The binder covers a stretch of target surface made mostly of strands and the loops between them, with the edge of a helix at one side. Small and hydrophobic side chains lie there among polar and charged ones. The target is a DUF2283 domain-containing protein from Alphaproteobacteria, possibly just one domain of it, and the partner is a 94-residue minibinder that meets it with two helices.

The target sequence: MNDISTFIVRYDRTNDVLYIATKSAPAARGVQDAWGILWRYAGDGDLIGATIMDFDELWGDRTAELAAKLASSFDIPEPQTEITLDHILDR

The starting binder: SKYYKNVTVDSLRKLQDFVIKRGYEALEELHKSDDPNKEKKMREVDKKIQKALYLINRLIQQLKKGNISEEEINKTMDQIDEEFAQAIRIALNQ

Folding the sequences together gives this model.
Amino acid sequence: MNDISTFIVRYDRTNDVLYIATKSAPAARGVQDAWGILWRYAGDGDLIGATIMDFDELWGDRTAELAAKLASSFDIPEPQTEITLDHILDR
Amino acid sequence: SKYYKNVTVDSLRKLQDFVIKRGYEALEELHKSDDPNKEKKMREVDKKIQKALYLINRLIQQLKKGNISEEEINKTMDQIDEEFAQAIRIALNQ
């Protein structure tokens, strides 16, 4: 079984929370940035996920901007990230 | 069962900030420790922090809708407190 995918995204529509996971390693550190994104890191400093509270409320009209932040942080393609976010918002 | 004073969207967002800061500080202390079970405990602590944050956000959304009873507010606050307390106990070996 493949235990890692490039970018796993789960959206809790009822509570408007977006959960991103890229690795199954246990989190050792979590940091909320100035934009309200909670970044989670493994013990070796590797970025393993993010939690975005109030996702649609804060980012629903700004998916391009959020995609840029996520793509930069996770080192993944920005256009594909934006398509994913728009899809989550039913666009 | 407990009663909670001044549960508002603003106070809950401050609680979110507190849970993030204090919870992950405790997790970092666990990571630095020599506990032979620390990997398992770190997963449990992180899971409980995430659950507490989820419950806070759920309560925020319910308050914004204006359709939640004082009883349900207090019940959810009890759940948040218990999840966070358990996370801290696991992380700090209390």

Every structure and outcome here is a computed prediction, and none has been verified by experiment. Each design is made from the best design so far and compared with it.

We begin with M42L. Met42, in the binder's second helix, rests against target Ala28. Assuming the binder acquires M42L, the complex is predicted to be about as stable as before. Leucine only grazes target Pro26, Ala27 and Ala28, so one hydrophobic side chain seems to serve about as well as the other. Methionine stays.

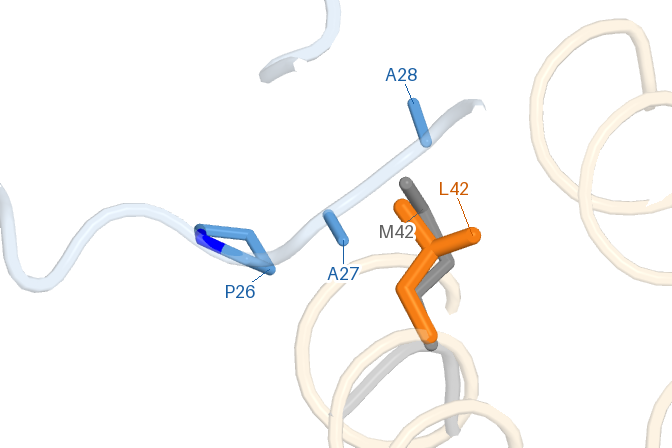
M42L beside target Pro26, Ala27 and Ala28, with the old side chain in gray, the new one in orange and the target's residues in blue. The close-ups each come from a single predicted structure, whose polar contacts are dashed; a bond that most other predictions lack is treated as absent in the text.

E39D shortens binder Glu39, which lies against target Pro26 from the same helix. Adding it should make little difference to predicted binding. Aspartate scarcely reaches the proline, and binder Asn57 loses contact with target Met53. The glutamate's contact probably contributes little, and the substitution is not kept.

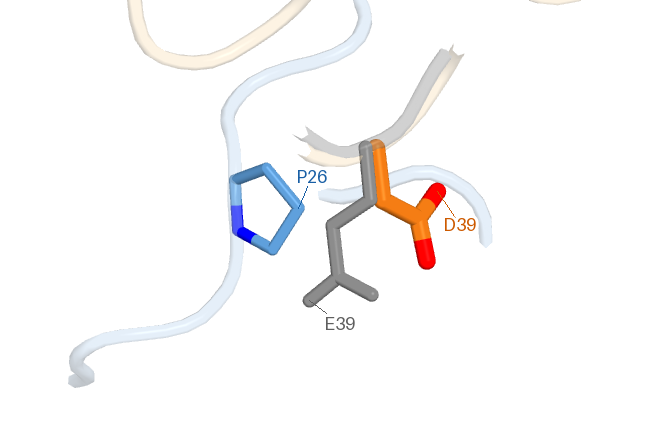
E39D and target Pro26.

In the first helix, I20A replaces binder Ile20, which touches target Gln32. Against the best design so far, this variant loses on predicted affinity. Alanine still meets Gln32. Elsewhere, binder Gln50 picks up target Arg40, and binder Leu53 takes over from Asn57 against target Met53. A lone methyl group probably fills this space less well than isoleucine, which stays.

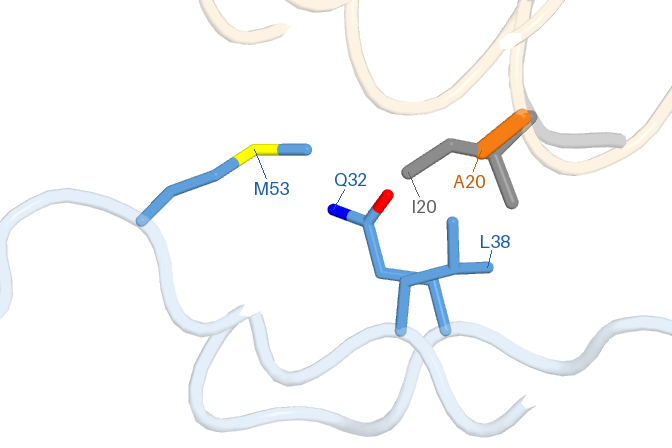
I20A with target Gln32, Leu38 and Met53.

E28D shortens binder Glu28, a first-helix residue lying along target Arg29. Modeling suggests that the binder loses affinity with this substitution. Aspartate no longer reaches Arg29 and only brushes target Ala28. Keeping the negative charge is evidently not enough, and holding it so near the backbone may be unfavorable, since aspartate suits helices less well than glutamate. Glu28 stays.

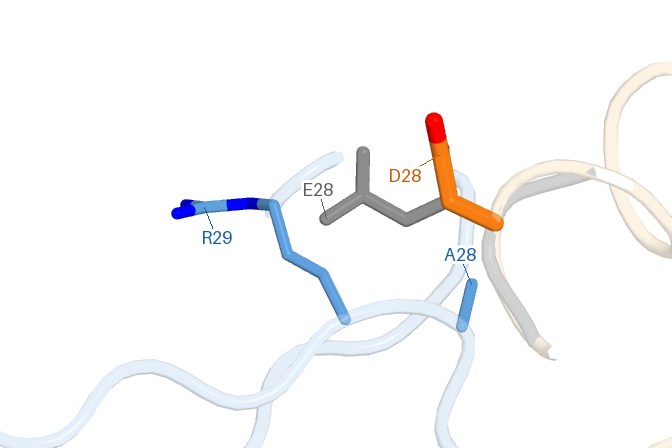
E28D with target Ala28 and Arg29.

Now consider R58L, where binder Arg58 in the second helix leans on target Asn15. Predicted binding is essentially unaffected. Leucine has no charge and hardly touches Asn15, which suggests that neither the charge nor the contact matters much. The substitution is set aside.

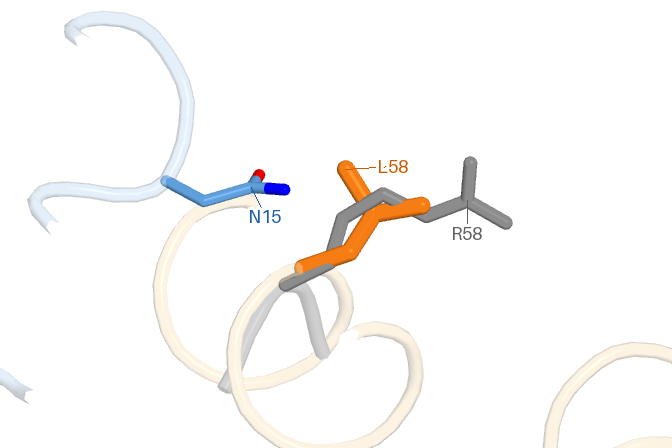
R58L and target Asn15.

E28L puts a hydrophobic side chain in place of binder Glu28, the neighbor of target Arg29. In the model, this variant seems to bind about as strongly as the best design so far. Leucine makes only a glancing contact with target Ala28, while binder Asn57 gains a hydrogen bond to target Asp54. Leucine and aspartate both give up Arg29, so that loss alone cannot explain the aspartate result. Leucine's greater comfort in a helix may be the difference. Glutamate is retained.

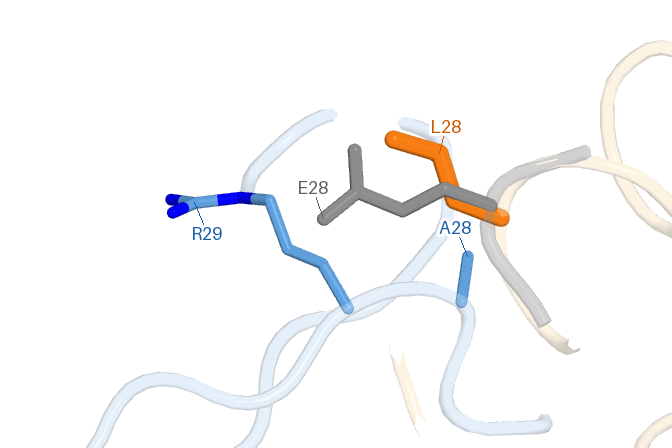
E28L with target Ala28 and Arg29.

R58K exchanges binder Arg58, against target Asn15, for another long, positive residue. With it, the complex is expected to be as stable as before. Lysine keeps the Asn15 contact. Since leucine does equally well, the position appears permissive, and arginine remains.

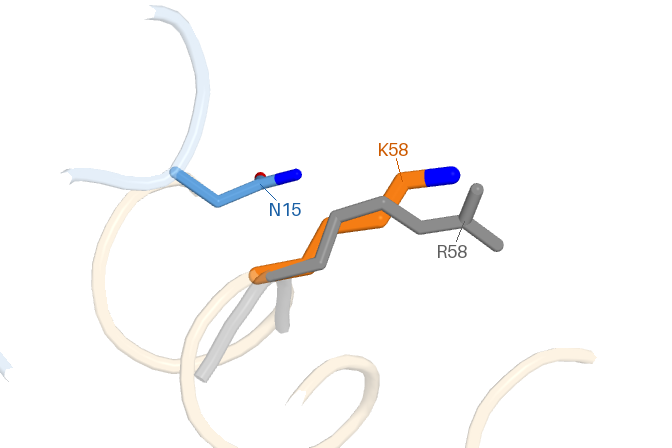
R58K and target Asn15.

L53K introduces a charge at binder Leu53, a second-helix residue in faint contact with target Leu38 and Met53. The substitution should leave predicted binding much the same. Lysine lays its hydrocarbon stem against both residues and hydrogen bonds to target Gln32 and the backbone of Gly36. However, binder Arg13 loses its salt bridge to target Asp54, binder Gln16 leaves target Met53, and binder Leu27 leaves target Ala27. The gains and losses plausibly cancel, and leucine stays.

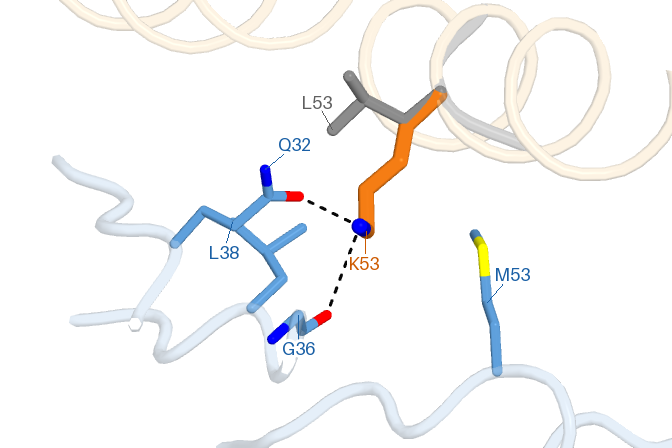
L53K with target Gln32, Gly36, Leu38 and Met53, the old binder superimposed on the new pose.

I20M gives a longer, unbranched side chain to binder Ile20, next to target Gln32. Compared with the best design so far, the variant has lower predicted affinity. Methionine reaches target Leu38 and Met53 as well as Gln32, so the contacts alone do not explain the result. With alanine also worse, the site may prefer isoleucine's compact, branched shape, and methionine's flexibility may carry a cost. Ile20 is kept.

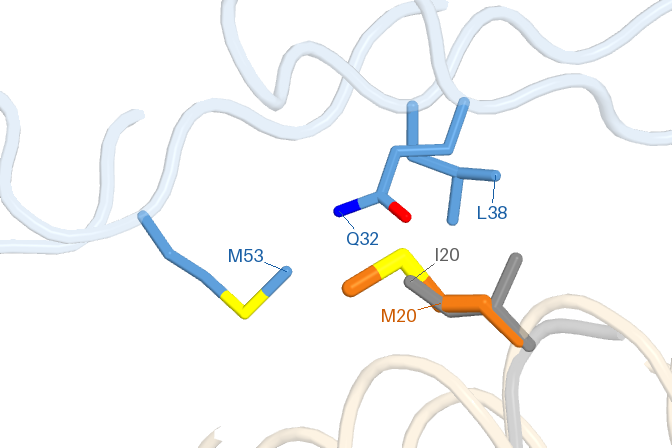
I20M with target Gln32, Leu38 and Met53.

D46Y replaces binder Asp46, which sits in the second helix against target Ala27 and forms a salt bridge with target Arg40. Modeling suggests that the binder retains its affinity. Tyrosine touches both residues and hydrogen bonds to Arg40. Binder His31 gains a hydrogen bond to the backbone of target Gly43, and binder Leu53 settles against target Met53, but binder Gln50, Asn57 and Gln61 lose hydrogen bonds to the target. This looks like an even trade, and aspartate remains.

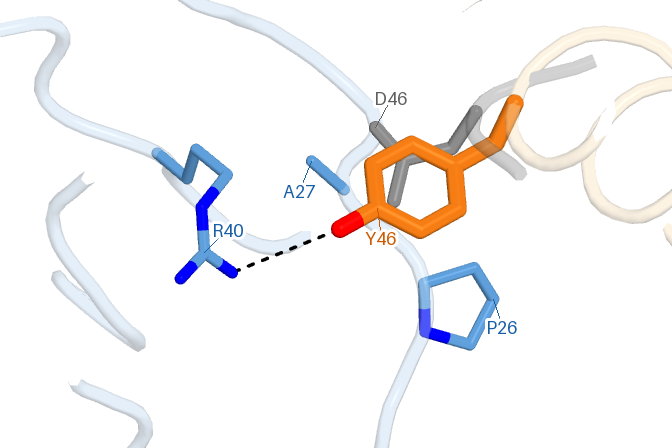
D46Y with target Pro26, Ala27 and Arg40.

Next is L27A, at binder Leu27, which presses on target Ala27 and Ala28 from the first helix. Predicted binding is enhanced. The new alanine touches only target Ala28, but its neighbors engage differently. The backbone of binder Glu28 hydrogen bonds to the backbone of target Ala28, binder His31 bonds to the backbone of target Gly43, and binder Tyr24 reaches target Ala27. Contacts are lost between binder Tyr24 and target Leu38, binder Glu39 and target Pro26, and binder Gln50 and target Thr51.

The likely explanation is that leucine acts as a spacer. The target's alanines leave its backbone exposed, and a small side chain opposite them lets the helix come close enough to bond with it. L27A is carried forward in the new best design so far.

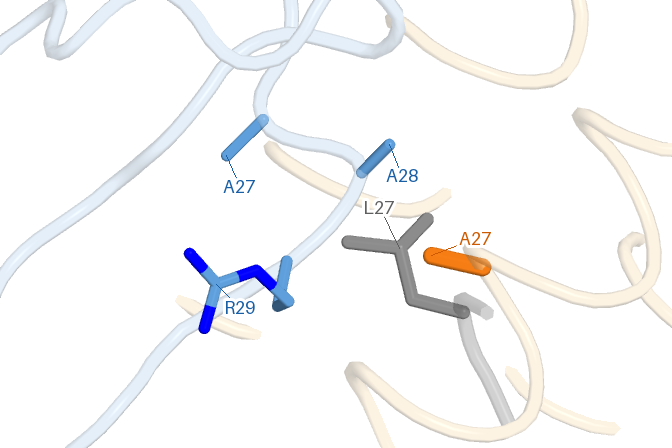
L27A with target Ala27, Ala28 and Arg29.

A27F places an aromatic ring at binder Ala27, which now touches target Ala28. This variant is predicted to bind far less strongly than the best design so far. Phenylalanine contacts target Ala27 and Ala28, but the hydrogen bonds from binder Glu28 and His31 to the target backbone disappear, as does the contact of binder Tyr24 with target Ala27. Both larger residues thus do worse than alanine, consistent with bulk holding the helix away. Alanine stays.

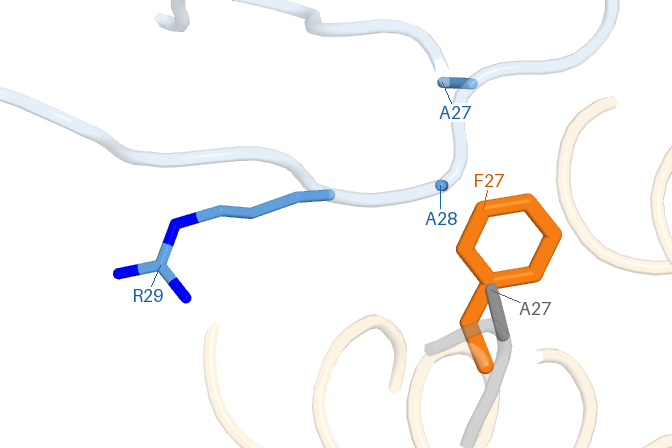
A27F with target Ala27, Ala28 and Arg29.

E28Q removes the charge from binder Glu28, whose backbone now hydrogen bonds to that of target Ala28. Assuming the binder acquires it, the modeled complex is about as stable as before. Glutamine lightly touches target Ala28 and Arg29, and the backbone bond is no longer seen. The charge appears dispensable, and that bond alone is unlikely to account for the benefit of L27A. E28Q is not adopted.

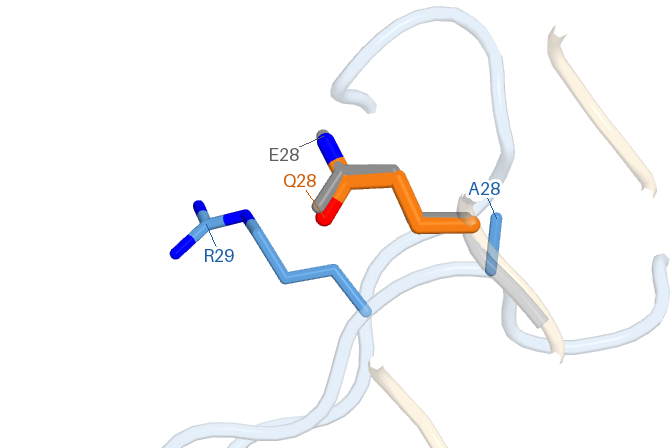
E28Q with target Ala28 and Arg29.

N57Q lengthens binder Asn57, which meets target Val17 and Met53 from the second helix. Adding it should make binding tighter, according to the model. Glutamine keeps those contacts, lies against target Asn15, and hydrogen bonds to both the Asn15 backbone and target Asp54. The extra methylene probably lets the amide reach both polar partners while the stem stays against the hydrophobic ones. The best design so far now carries L27A+N57Q.

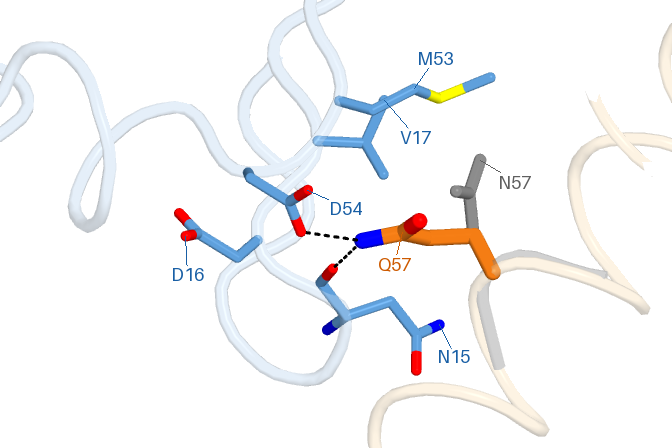
N57Q with target Asn15, Asp16, Val17, Met53 and Asp54.

M42L returns in this new setting, where binder Met42 touches target Pro26 and Ala28. Against the best design so far, the variant ties on predicted affinity. Leucine contacts both and adds target Ala27, while binder Tyr24 regains target Leu38. The two hydrophobic residues again seem interchangeable despite the added contacts, and methionine stays.

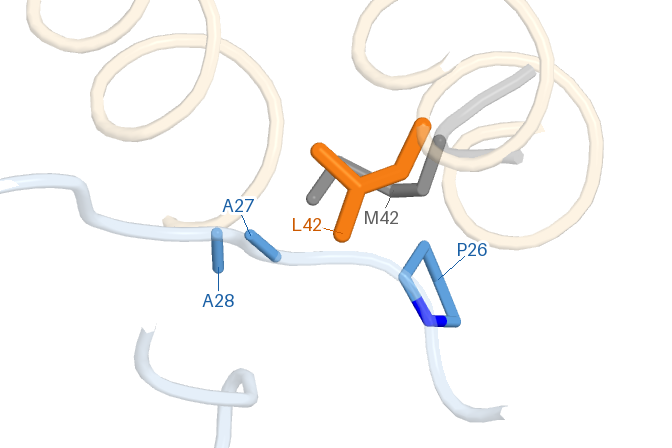
M42L in the L27A+N57Q binder, with target Pro26, Ala27 and Ala28.

Q61R adds a positive charge at binder Gln61, a second-helix residue that touches target Asn15 and hydrogen bonds to target Asp54. Modeling suggests that affinity is roughly unchanged. Arginine keeps the Asn15 contact and forms salt bridges with target Asp54 and Glu57, while binder Gln57 no longer lies against Asn15. Surface salt bridges compete with water, and these acids also have binder Arg13 and Lys64 nearby, so another positive charge may add little. Glutamine is retained.

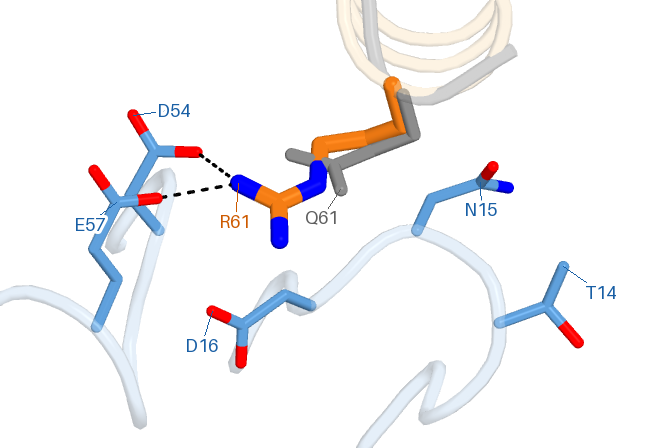
Q61R with target Thr14, Asn15, Asp16, Asp54 and Glu57.

Consider E28N, which puts a short amide at binder Glu28, where the backbone bonds to target Ala28. Computed binding is unaffected. The backbone hydrogen bond persists. Asparagine is as short as aspartate and also a modest helix former, so neither property fully explains the earlier loss. A charge on a short side chain may be the trouble, although aspartate was tested before L27A. Glutamate stays.

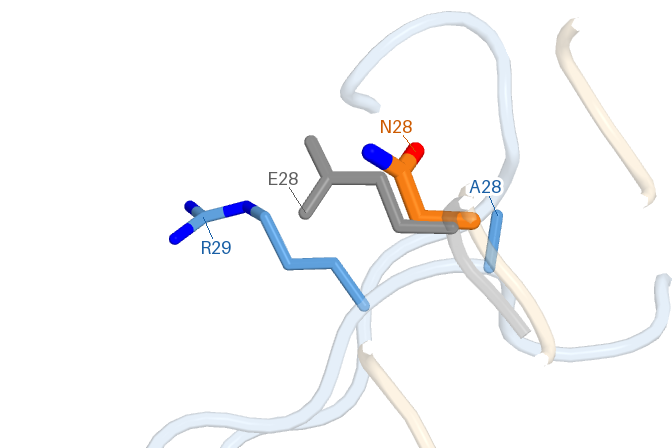
E28N with target Ala28 and Arg29.

D17Q changes binder Asp17, a first-helix residue that just skims target Gln32. The variant seems, by prediction, to bind about as strongly as the best design so far. Glutamine's contact with Gln32 is equally faint, so this position probably lies at the margin of the interface. The substitution is not kept.

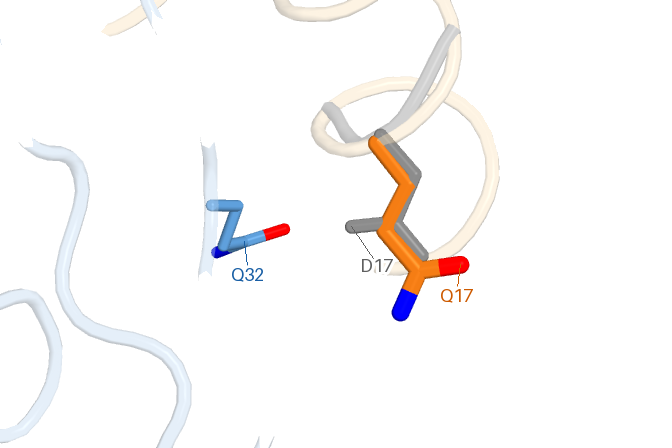
D17Q and target Gln32.

Y24F removes the hydroxyl from binder Tyr24, whose ring lies across target Ala27, Arg29 and Gly30. With it, the complex is expected to be as stable as before. Phenylalanine preserves these contacts and also touches target Leu38. The ring probably supplies the useful interaction, with little help from the hydroxyl. Tyrosine remains.

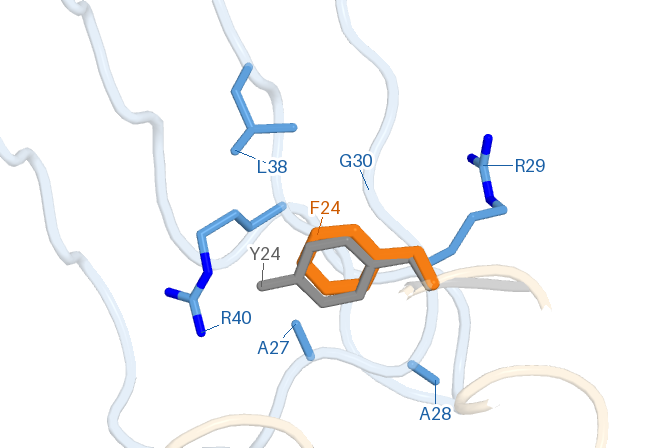
Y24F with target Ala27, Ala28, Arg29, Gly30, Leu38 and Arg40.

The best design overall is L27A+N57Q. It is predicted to bind far better than the starting design, and its interface is modeled with confidence.

Its sequence: SKYYKNVTVDSLRKLQDFVIKRGYEAAEELHKSDDPNKEKKMREVDKKIQKALYLIQRLIQQLKKGNISEEEINKTMDQIDEEFAQAIRIALNQ

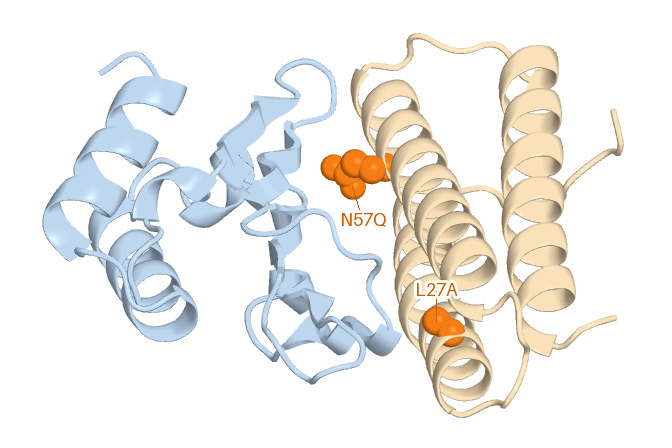
The final complex, with the target in pale blue, the binder in pale orange and the side chains that differ from the start as orange spheres.

For this target, the predictions favor a first helix that sits close to target Ala27 and Ala28. That calls for a small residue, alanine, at binder position 27, with His31 able to reach the backbone of target Gly43. Isoleucine is preferred at binder position 20, against target Gln32 and Leu38, and either aromatic ring tested serves at position 24. On the second helix, they favor glutamine at position 57, long enough to link the target's Asn15 backbone and Asp54 while covering Val17 and Met53.

Around these positions, binder residue 42 can be methionine or leucine, and residues 46 and 61 accept alternatives that still engage target Arg40 and Asp54, respectively. Binder Arg13 and Lys64 pair with target Asp54 and Glu57, though neither was varied. Binder positions 17, 39, 53 and 58 tolerate the substitutions tried, with no predicted gain. The predictions argue against alanine or methionine at binder position 20, aspartate at 28 and, above all, bulk at 27.